The target is the transcriptional repressor SdpR from Rhodobacterales.

Target sequence: MPRDLNAIFAALSDPTRRTVIEQLAKGPASVTTLASDYDIALPTFMRHLKILETSGLVRSVKKGRVRTCHIEAAPMMELQGWLEWQRRVWESGIDNSRIEPPEP

Starting minibinder sequence: NDNLSPEELERMHRRNFERLFRIVRRLLRILRRLIRLIHAGSAGGAREVRQYLTALVEALQAFFQLDNDIMASLTPRQRRSYYRFQKDYLAAQ

Modelled complex:
Amino acid sequence: MPRDLNAIFAALSDPTRRTVIEQLAKGPASVTTLASDYDIALPTFMRHLKILETSGLVRSVKKGRVRTCHIEAAPMMELQGWLEWQRRVWESGIDNSRIEPPEP
Amino acid sequence: NDNLSPEELERMHRRNFERLFRIVRRLLRILRRLIRLIHAGSAGGAREVRQYLTALVEALQAFFQLDNDIMASLTPRQRRSYYRFQKDYLAAQ
Repeated sequence: MPRDLNAIFAALSDPTRRTVIEQLAKGPASVTTLASDYDIALPTFMRHLKILETSGLVRSVKKGRVRTCHIEAAPMMELQGWLEWQRRVWESGIDNSRIEPPEP
Repeated sequence: NDNLSPEELERMHRRNFERLFRIVRRLLRILRRLIRLIHAGSAGGAREVRQYLTALVEALQAFFQLDNDIMASLTPRQRRSYYRFQKDYLAAQ
């Protein structure tokens, strides 16, 4: 199973976090910019960011007083790999006893 | 639900597996598009990302709901036969 699949689902179930991911798909952005754009108190926004970072969907880097957030495709690629393995097993008709699942 | 005939149990397993399989194909389509959009960066459409993120959440919810419903509807013995059905179904395709 890729990263905790439930963690990915939980991270994306909140509309604010989906909006943050949408914004980061356009390019990196600072915590300050993201929080102010959505009129969210900074402590509340930091809770959202922690959830997104724990899921692997966001990575942040601090330089001085500025924390910059980046979107990461890795959790989606891991989920895709696991699902492709399942689909391949389901569609190929190959002896399933010889097929091993990919590493999480 | 132990009183199902072998024929009824097979029909149930086939229906459940086919529904789950369709959701997996939908998930793969959504993920391919999202990964491509993320790698394209600012050149990708922001509205498209939002639409596919919503679709991903809905498809994952459907996947978990169906998986939970299937497992909750089966006895432990029937769960073992369900896994065997999945294997046999794939061998026949």

All structures and outcomes here come from computed predictions, not from measurements.

The first round, R50L in binder helix 2, ranks better than the start and becomes the running best. Arg50 forms a salt bridge with target Glu22, whereas leucine rests against target Arg18. The pose shifts, bringing binder Ala43, Ala46 and Tyr83 against target Lys26, Ala25 and Asp95, respectively. The gain may owe more to this repositioning than to leucine itself.

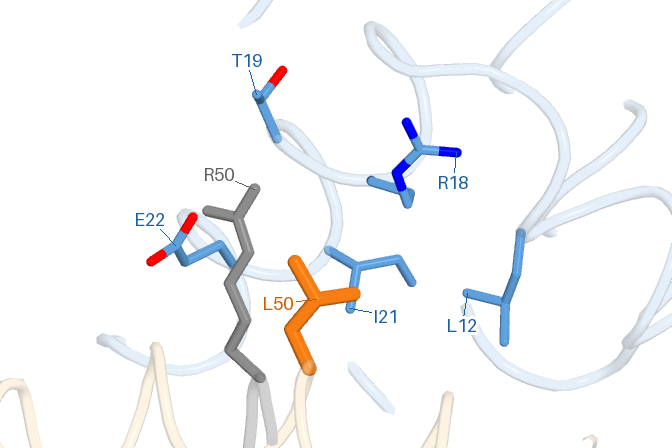
R50L, with the old side chain in gray, the new one in orange and target residues, including Arg18 and Glu22, in blue. The close-ups each come from a single predicted structure, whose polar contacts are dashed; the text goes by what most predictions agree on, which may be fewer bonds.

Round two adds A43R in helix 2 and ranks about level with the running best, so the swap is dropped. Alanine sits against target Lys26, while arginine only grazes it. A longer, positive side chain appears to gain nothing beside this lysine.

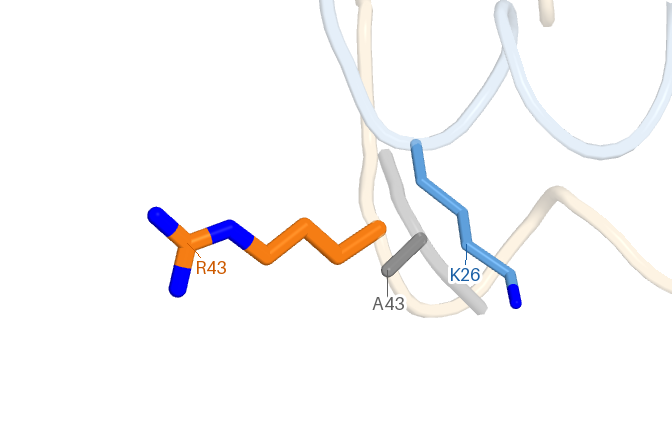
A43R beside target Lys26.

With I35A in helix 1, the design ranks far worse. Ile35 lies against target Met76, Met77 and Gln80, but alanine scarcely reaches target Ala73 and Met77, and the pose shifts. Lost hydrophobic bulk is the likely cause, and a new salt bridge between binder Arg32 and target Glu84 does not make up for it.

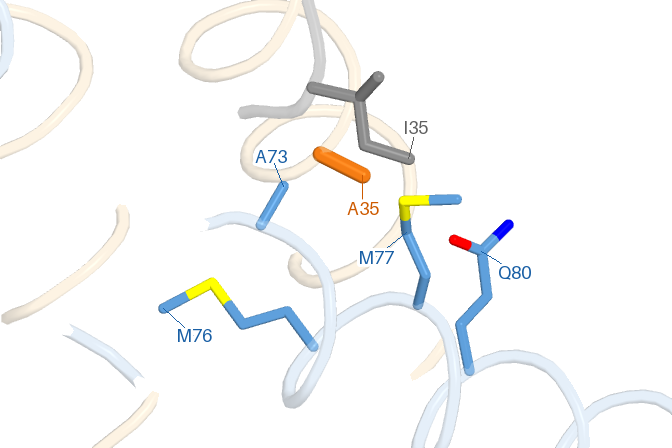
I35A with target Ala73, Met76, Met77 and Gln80.

In helix 3, K87R comes out behind in the prediction. Lys87 lies along target Glu91 and Gly93, while arginine finds no lasting partner and the pose moves. Both are positive, so the difference probably lies in shape, with arginine's broad, flat tip fitting less well.

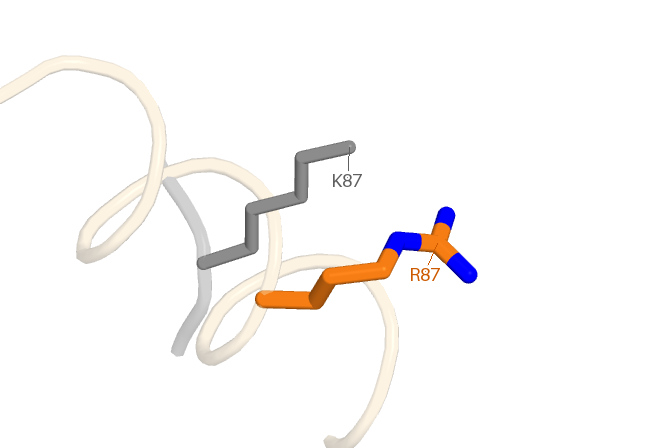
K87R, with the old binder superimposed on the new pose.

Round five pairs F17Y with I38S in helix 1 and ranks worse. Either ring at binder position 17 meets target Trp90. Ile38 spans target Ile71, Glu72 and Ala73, of which serine retains only Ile71, and in the shifted pose binder Leu20 and Val24 leave target Trp90. A small polar residue may cover this patch poorly, but neither swap is tested alone.

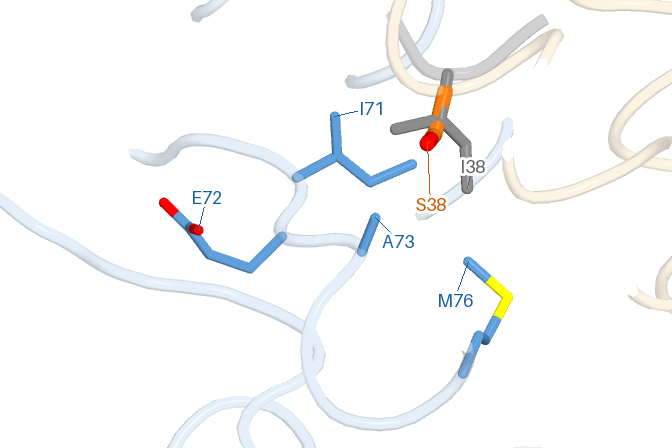
I38S with target Ile71, Glu72, Ala73 and Met76.

L31Y, also in helix 1, is predicted to diminish binding greatly. Leu31 nestles among target Met76, Leu79 and Gln80; with tyrosine there, the binder cannot be placed with confidence. The rigid ring and its hydroxyl probably suit this largely nonpolar site poorly.

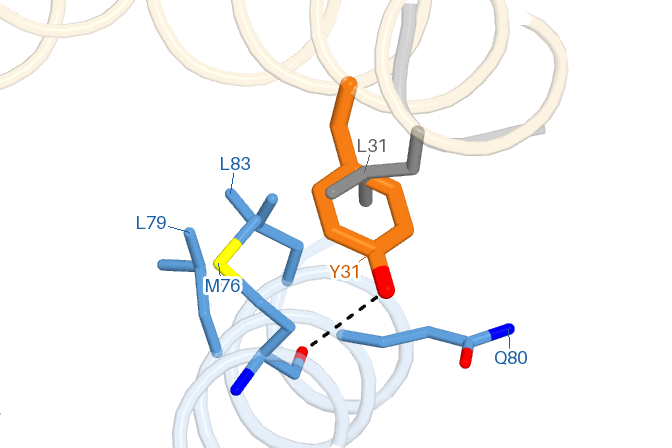
L31Y among target Met76, Leu79, Gln80 and Leu83.

Together, Q61I in helix 2 and Q86G in helix 3 rank worse. Isoleucine keeps the contact that Gln61 makes with target Phe9, while glycine gives up the one between Gln86 and target Trp90. Glycine also tends to destabilize helices, which makes it a plausible contributor, though the two effects are not separated.

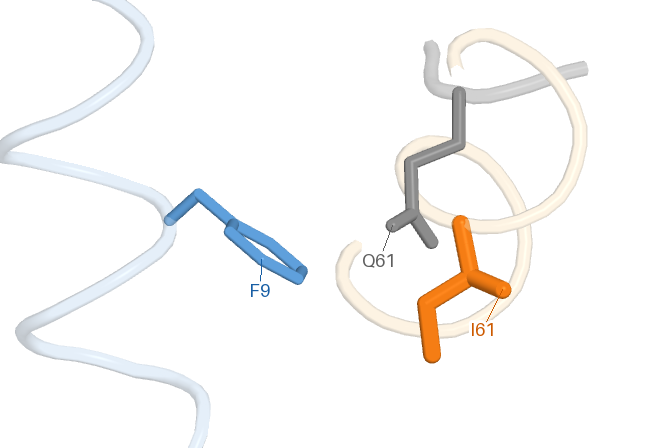
Q61I next to target Phe9.

Round eight, A46R in helix 2, falls behind in the prediction. Ala46 fits against target Glu22, Ala25 and Lys26. Arginine keeps Glu22 and Lys26 but loses Ala25, and its positive charge sits close to that of the lysine. Repulsion, perhaps with crowding, could explain the result.

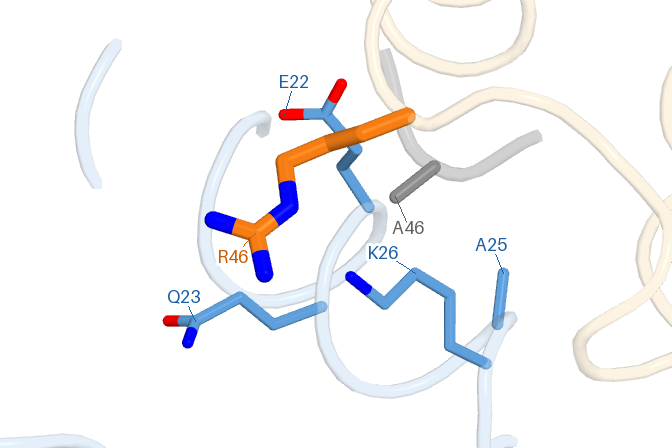
A46R with target Glu22, Gln23, Ala25 and Lys26.

Combining L53W and F64H in helix 2 gives a design that ranks far worse. Leu53 contacts target Leu12 and Ile21, and tryptophan extends this to target Arg18, Leu57 and Met76. Meanwhile, histidine loses the hold that Phe64 has on target Leu5 and Trp82. Crowding by the tryptophan, lost aromatic packing or both could be responsible; touching more of the target does not ensure a better fit.

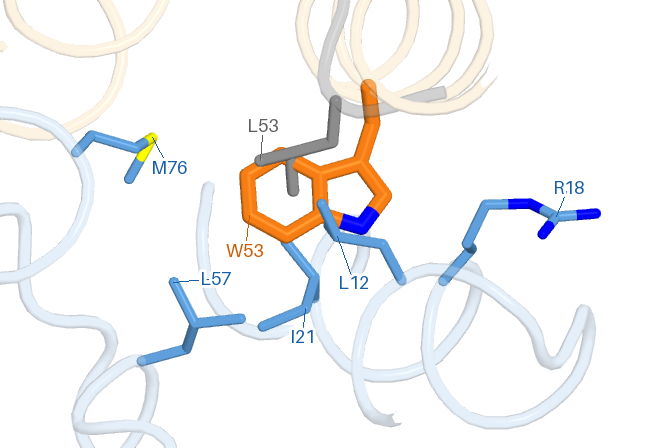
L53W among target Leu12, Arg18, Ile21, Leu57 and Met76.

Q61E leaves the ranking essentially unchanged and is not kept. Glutamate lies against target Phe9 as glutamine does, which suggests that their similar shape matters more here than charge.

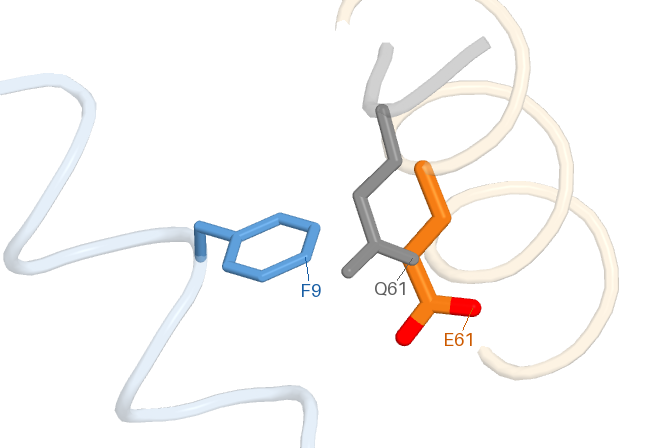
Q61E beside target Phe9.

In round eleven, V24K in helix 1 comes out far behind in the prediction. Val24 rests on target Leu83 and Trp90. The variant adopts a different pose, in which lysine leaves Leu83, meets target Trp90 and Ile94, and hydrogen-bonds to the backbone of target Gly93. The original hydrophobic site seems unable to accommodate a long, charged side chain.

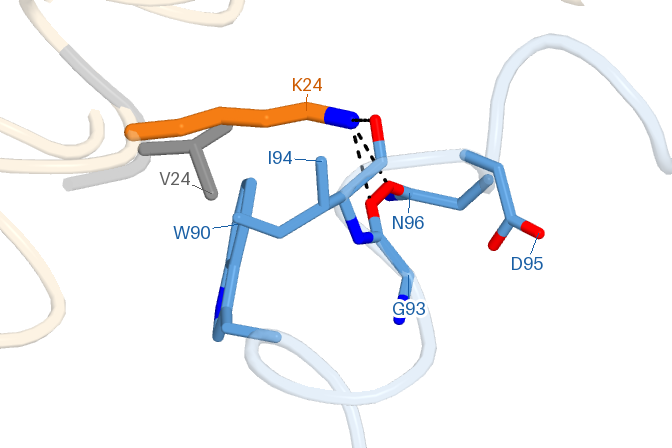
V24K near target Trp90, Gly93 and Ile94, with the old binder superimposed on the new pose.

L31R ranks far worse. Leucine's contacts with target Met76, Leu79 and Gln80 give way to a complex with no reliable arrangement. Burying a charge is costly, and the arginine and tyrosine results together suggest that this site prefers a medium-sized, nonpolar side chain.

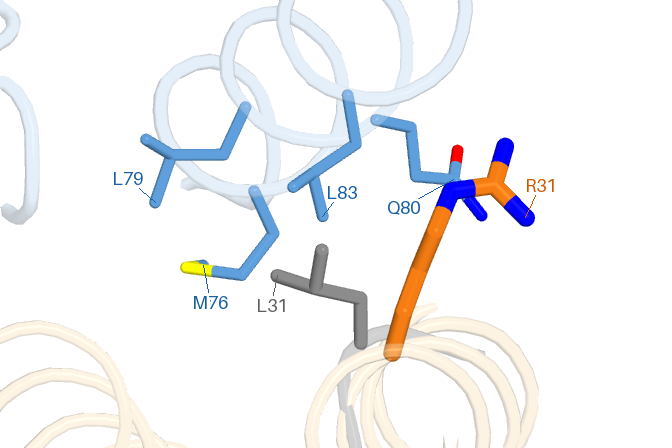
L31R overlaid on the earlier design's pose, with target Met76, Leu79, Gln80 and Leu83.

Round thirteen combines L50R with Q86M and roughly ties the running best, which keeps Leu50 and Gln86. Arginine trades leucine's contact with target Arg18 for a salt bridge to target Glu22 and a hydrogen bond to target Thr19. Methionine, like glutamine, touches target Trp90. It might offset a cost of restoring Arg50, but the pair leaves this open, so the advantage of Leu50 may depend on context.

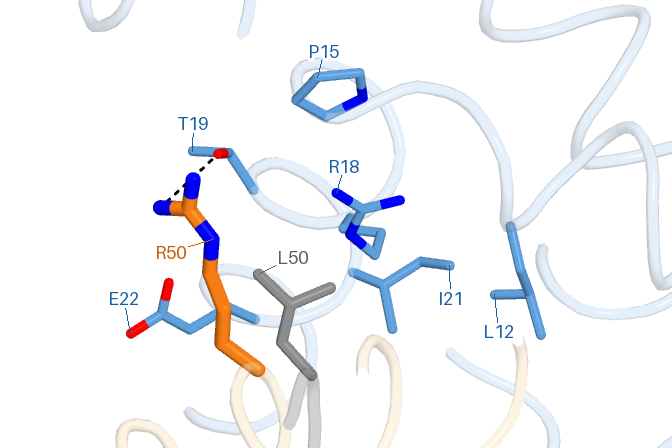
L50R with target Arg18, Thr19, Glu22 and their neighbors.

R32K in helix 1 and L60V in helix 2 together make little difference to the ranking, and neither is retained. Both arginine and lysine merely brush target Gln80. Leu60 contacts target Leu79, while valine meets target Leu5 instead, so one hydrophobic contact may be standing in for another.

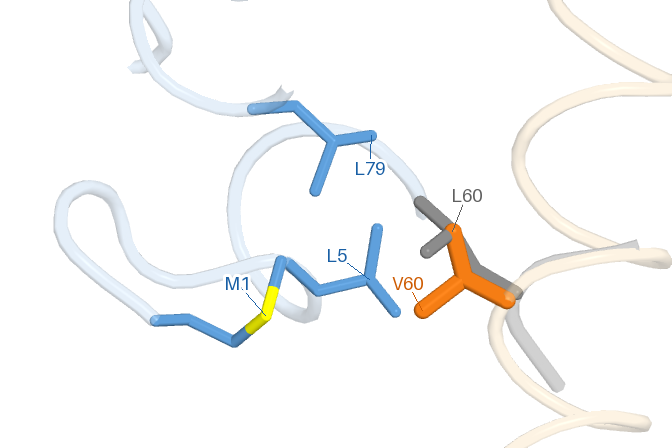
L60V with target Met1, Leu5 and Leu79.

The helix 2 swap F63W is predicted to diminish binding. Phe63 lies against target Trp82 and Trp90, whereas tryptophan meets target Trp82 and Leu83. As the pose shifts, binder Leu20 and Val24 also lose target Trp90. The larger ring appears to disturb the packing that both binder helices share around that residue.

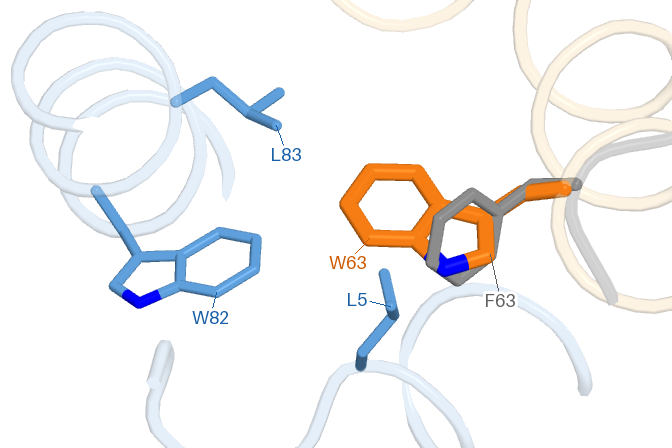
F63W near target Leu5, Trp82 and Leu83, with the old binder superimposed on the new pose.

Round sixteen, L56F in helix 2, ranks worse. Leu56 makes only light contact with target Met76 and Leu79, while phenylalanine presses against target Ile8, Leu12 and Leu79. The pose moves, and binder Leu20, Ala43 and Ala46 lose target Trp90, Lys26 and Ala25, respectively. The ring may act as a wedge, filling space locally at the expense of the wider fit.

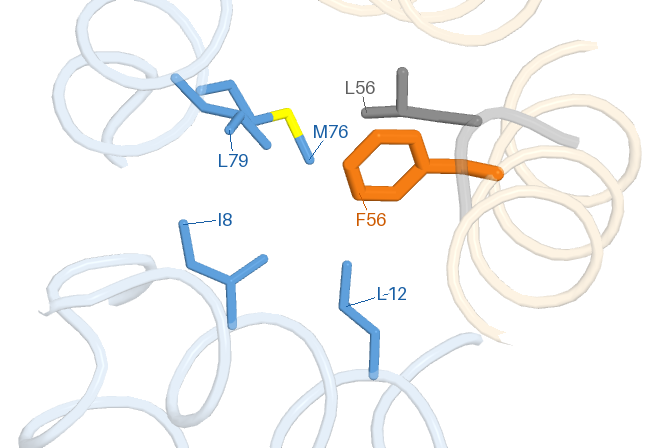
L56F among target Ile8, Leu12, Met76 and Leu79.

A43D comes out about even in the prediction and is set aside. Aspartate touches target Lys26 as alanine does, with no salt bridge seen despite the opposite charges. Since arginine also changes little, binder position 43 appears tolerant of either charge.

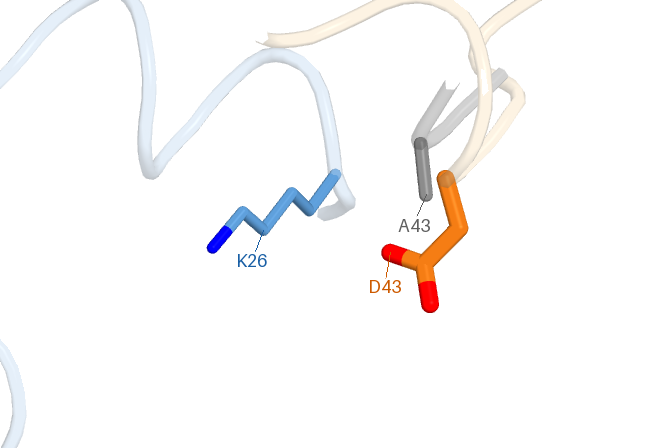
A43D beside target Lys26.

With V57M and F63L in helix 2, the design lands behind the running best in the prediction. Methionine preserves valine's contacts with target Phe9 and Leu12. Leucine, however, loses the contacts of Phe63 with target Trp82 and Trp90 and meets target Met1 in a shifted pose. Lost aromatic packing is a reasonable explanation, although methionine may also contribute.

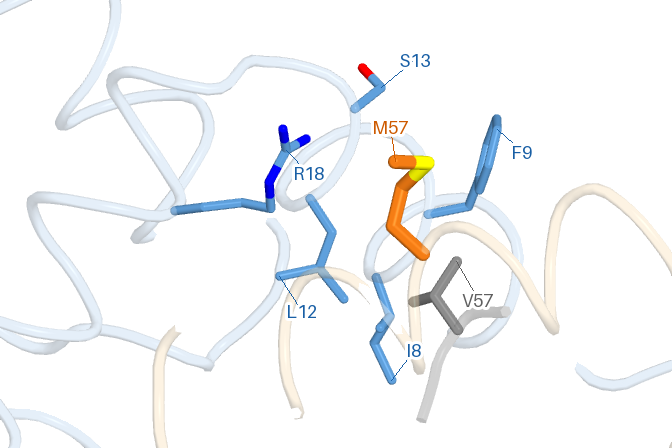
V57M with target Ile8, Phe9, Leu12, Ser13 and Arg18.

Round nineteen pairs L28E in helix 1 with G41Q in the following loop and comes out ahead in the prediction, so both join the running best. Leu28 rests on target Leu83, whereas glutamate forms a salt bridge with target Arg87. Gly41 skims target Ala25 and Lys26, and glutamine extends this light contact to target Gly27, Pro28 and Ile71. Next door, binder Ser42 gains a backbone-to-backbone hydrogen bond with target Ala25. The charge pairing, the loop's new fit or both could supply the gain.

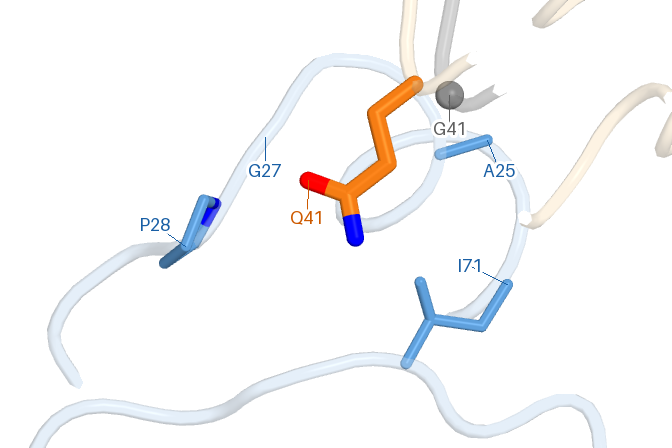
G41Q with target Ala25, Gly27, Pro28 and Ile71.

The best design overall carries L28E, G41Q and R50L. It ranks far better than the start, and its interface is predicted with confidence.

Final sequence: NDNLSPEELERMHRRNFERLFRIVRRLERILRRLIRLIHAQSAGGAREVLQYLTALVEALQAFFQLDNDIMASLTPRQRRSYYRFQKDYLAAQ

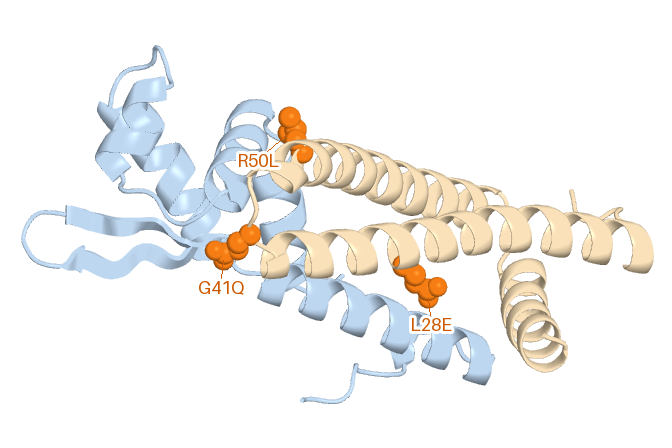
The final complex, with the target in pale blue, the binder in pale orange and the side chains that differ from the start as orange spheres.

For SdpR, the predictions favor a closely fitted hydrophobic face. The clearest preferences are in binder helix 1, where Val24, Leu31 and Ile35 set aliphatic side chains against the target stretch from Met76 to Trp90. In helix 2, they favor a small Ala46 near target Lys26, a medium-sized Leu56, and the ring of Phe63 against target Trp82 and Trp90. In helix 3, Lys87 is preferred to arginine. Binder Ile38, Leu53 and Phe64 also look worth keeping, though that evidence comes from paired swaps.

Around this core, the predictions favor binder Leu50, perhaps depending on context, and the combination of Gln41 in the loop with Glu28 facing target Arg87. Binder positions 43 and 61 tolerate a change in charge. The changes to avoid in the binder are a long positive side chain at 24 or 46, a bulky polar or charged one at 31, trimming position 35 to alanine, and enlarging positions 56 or 63.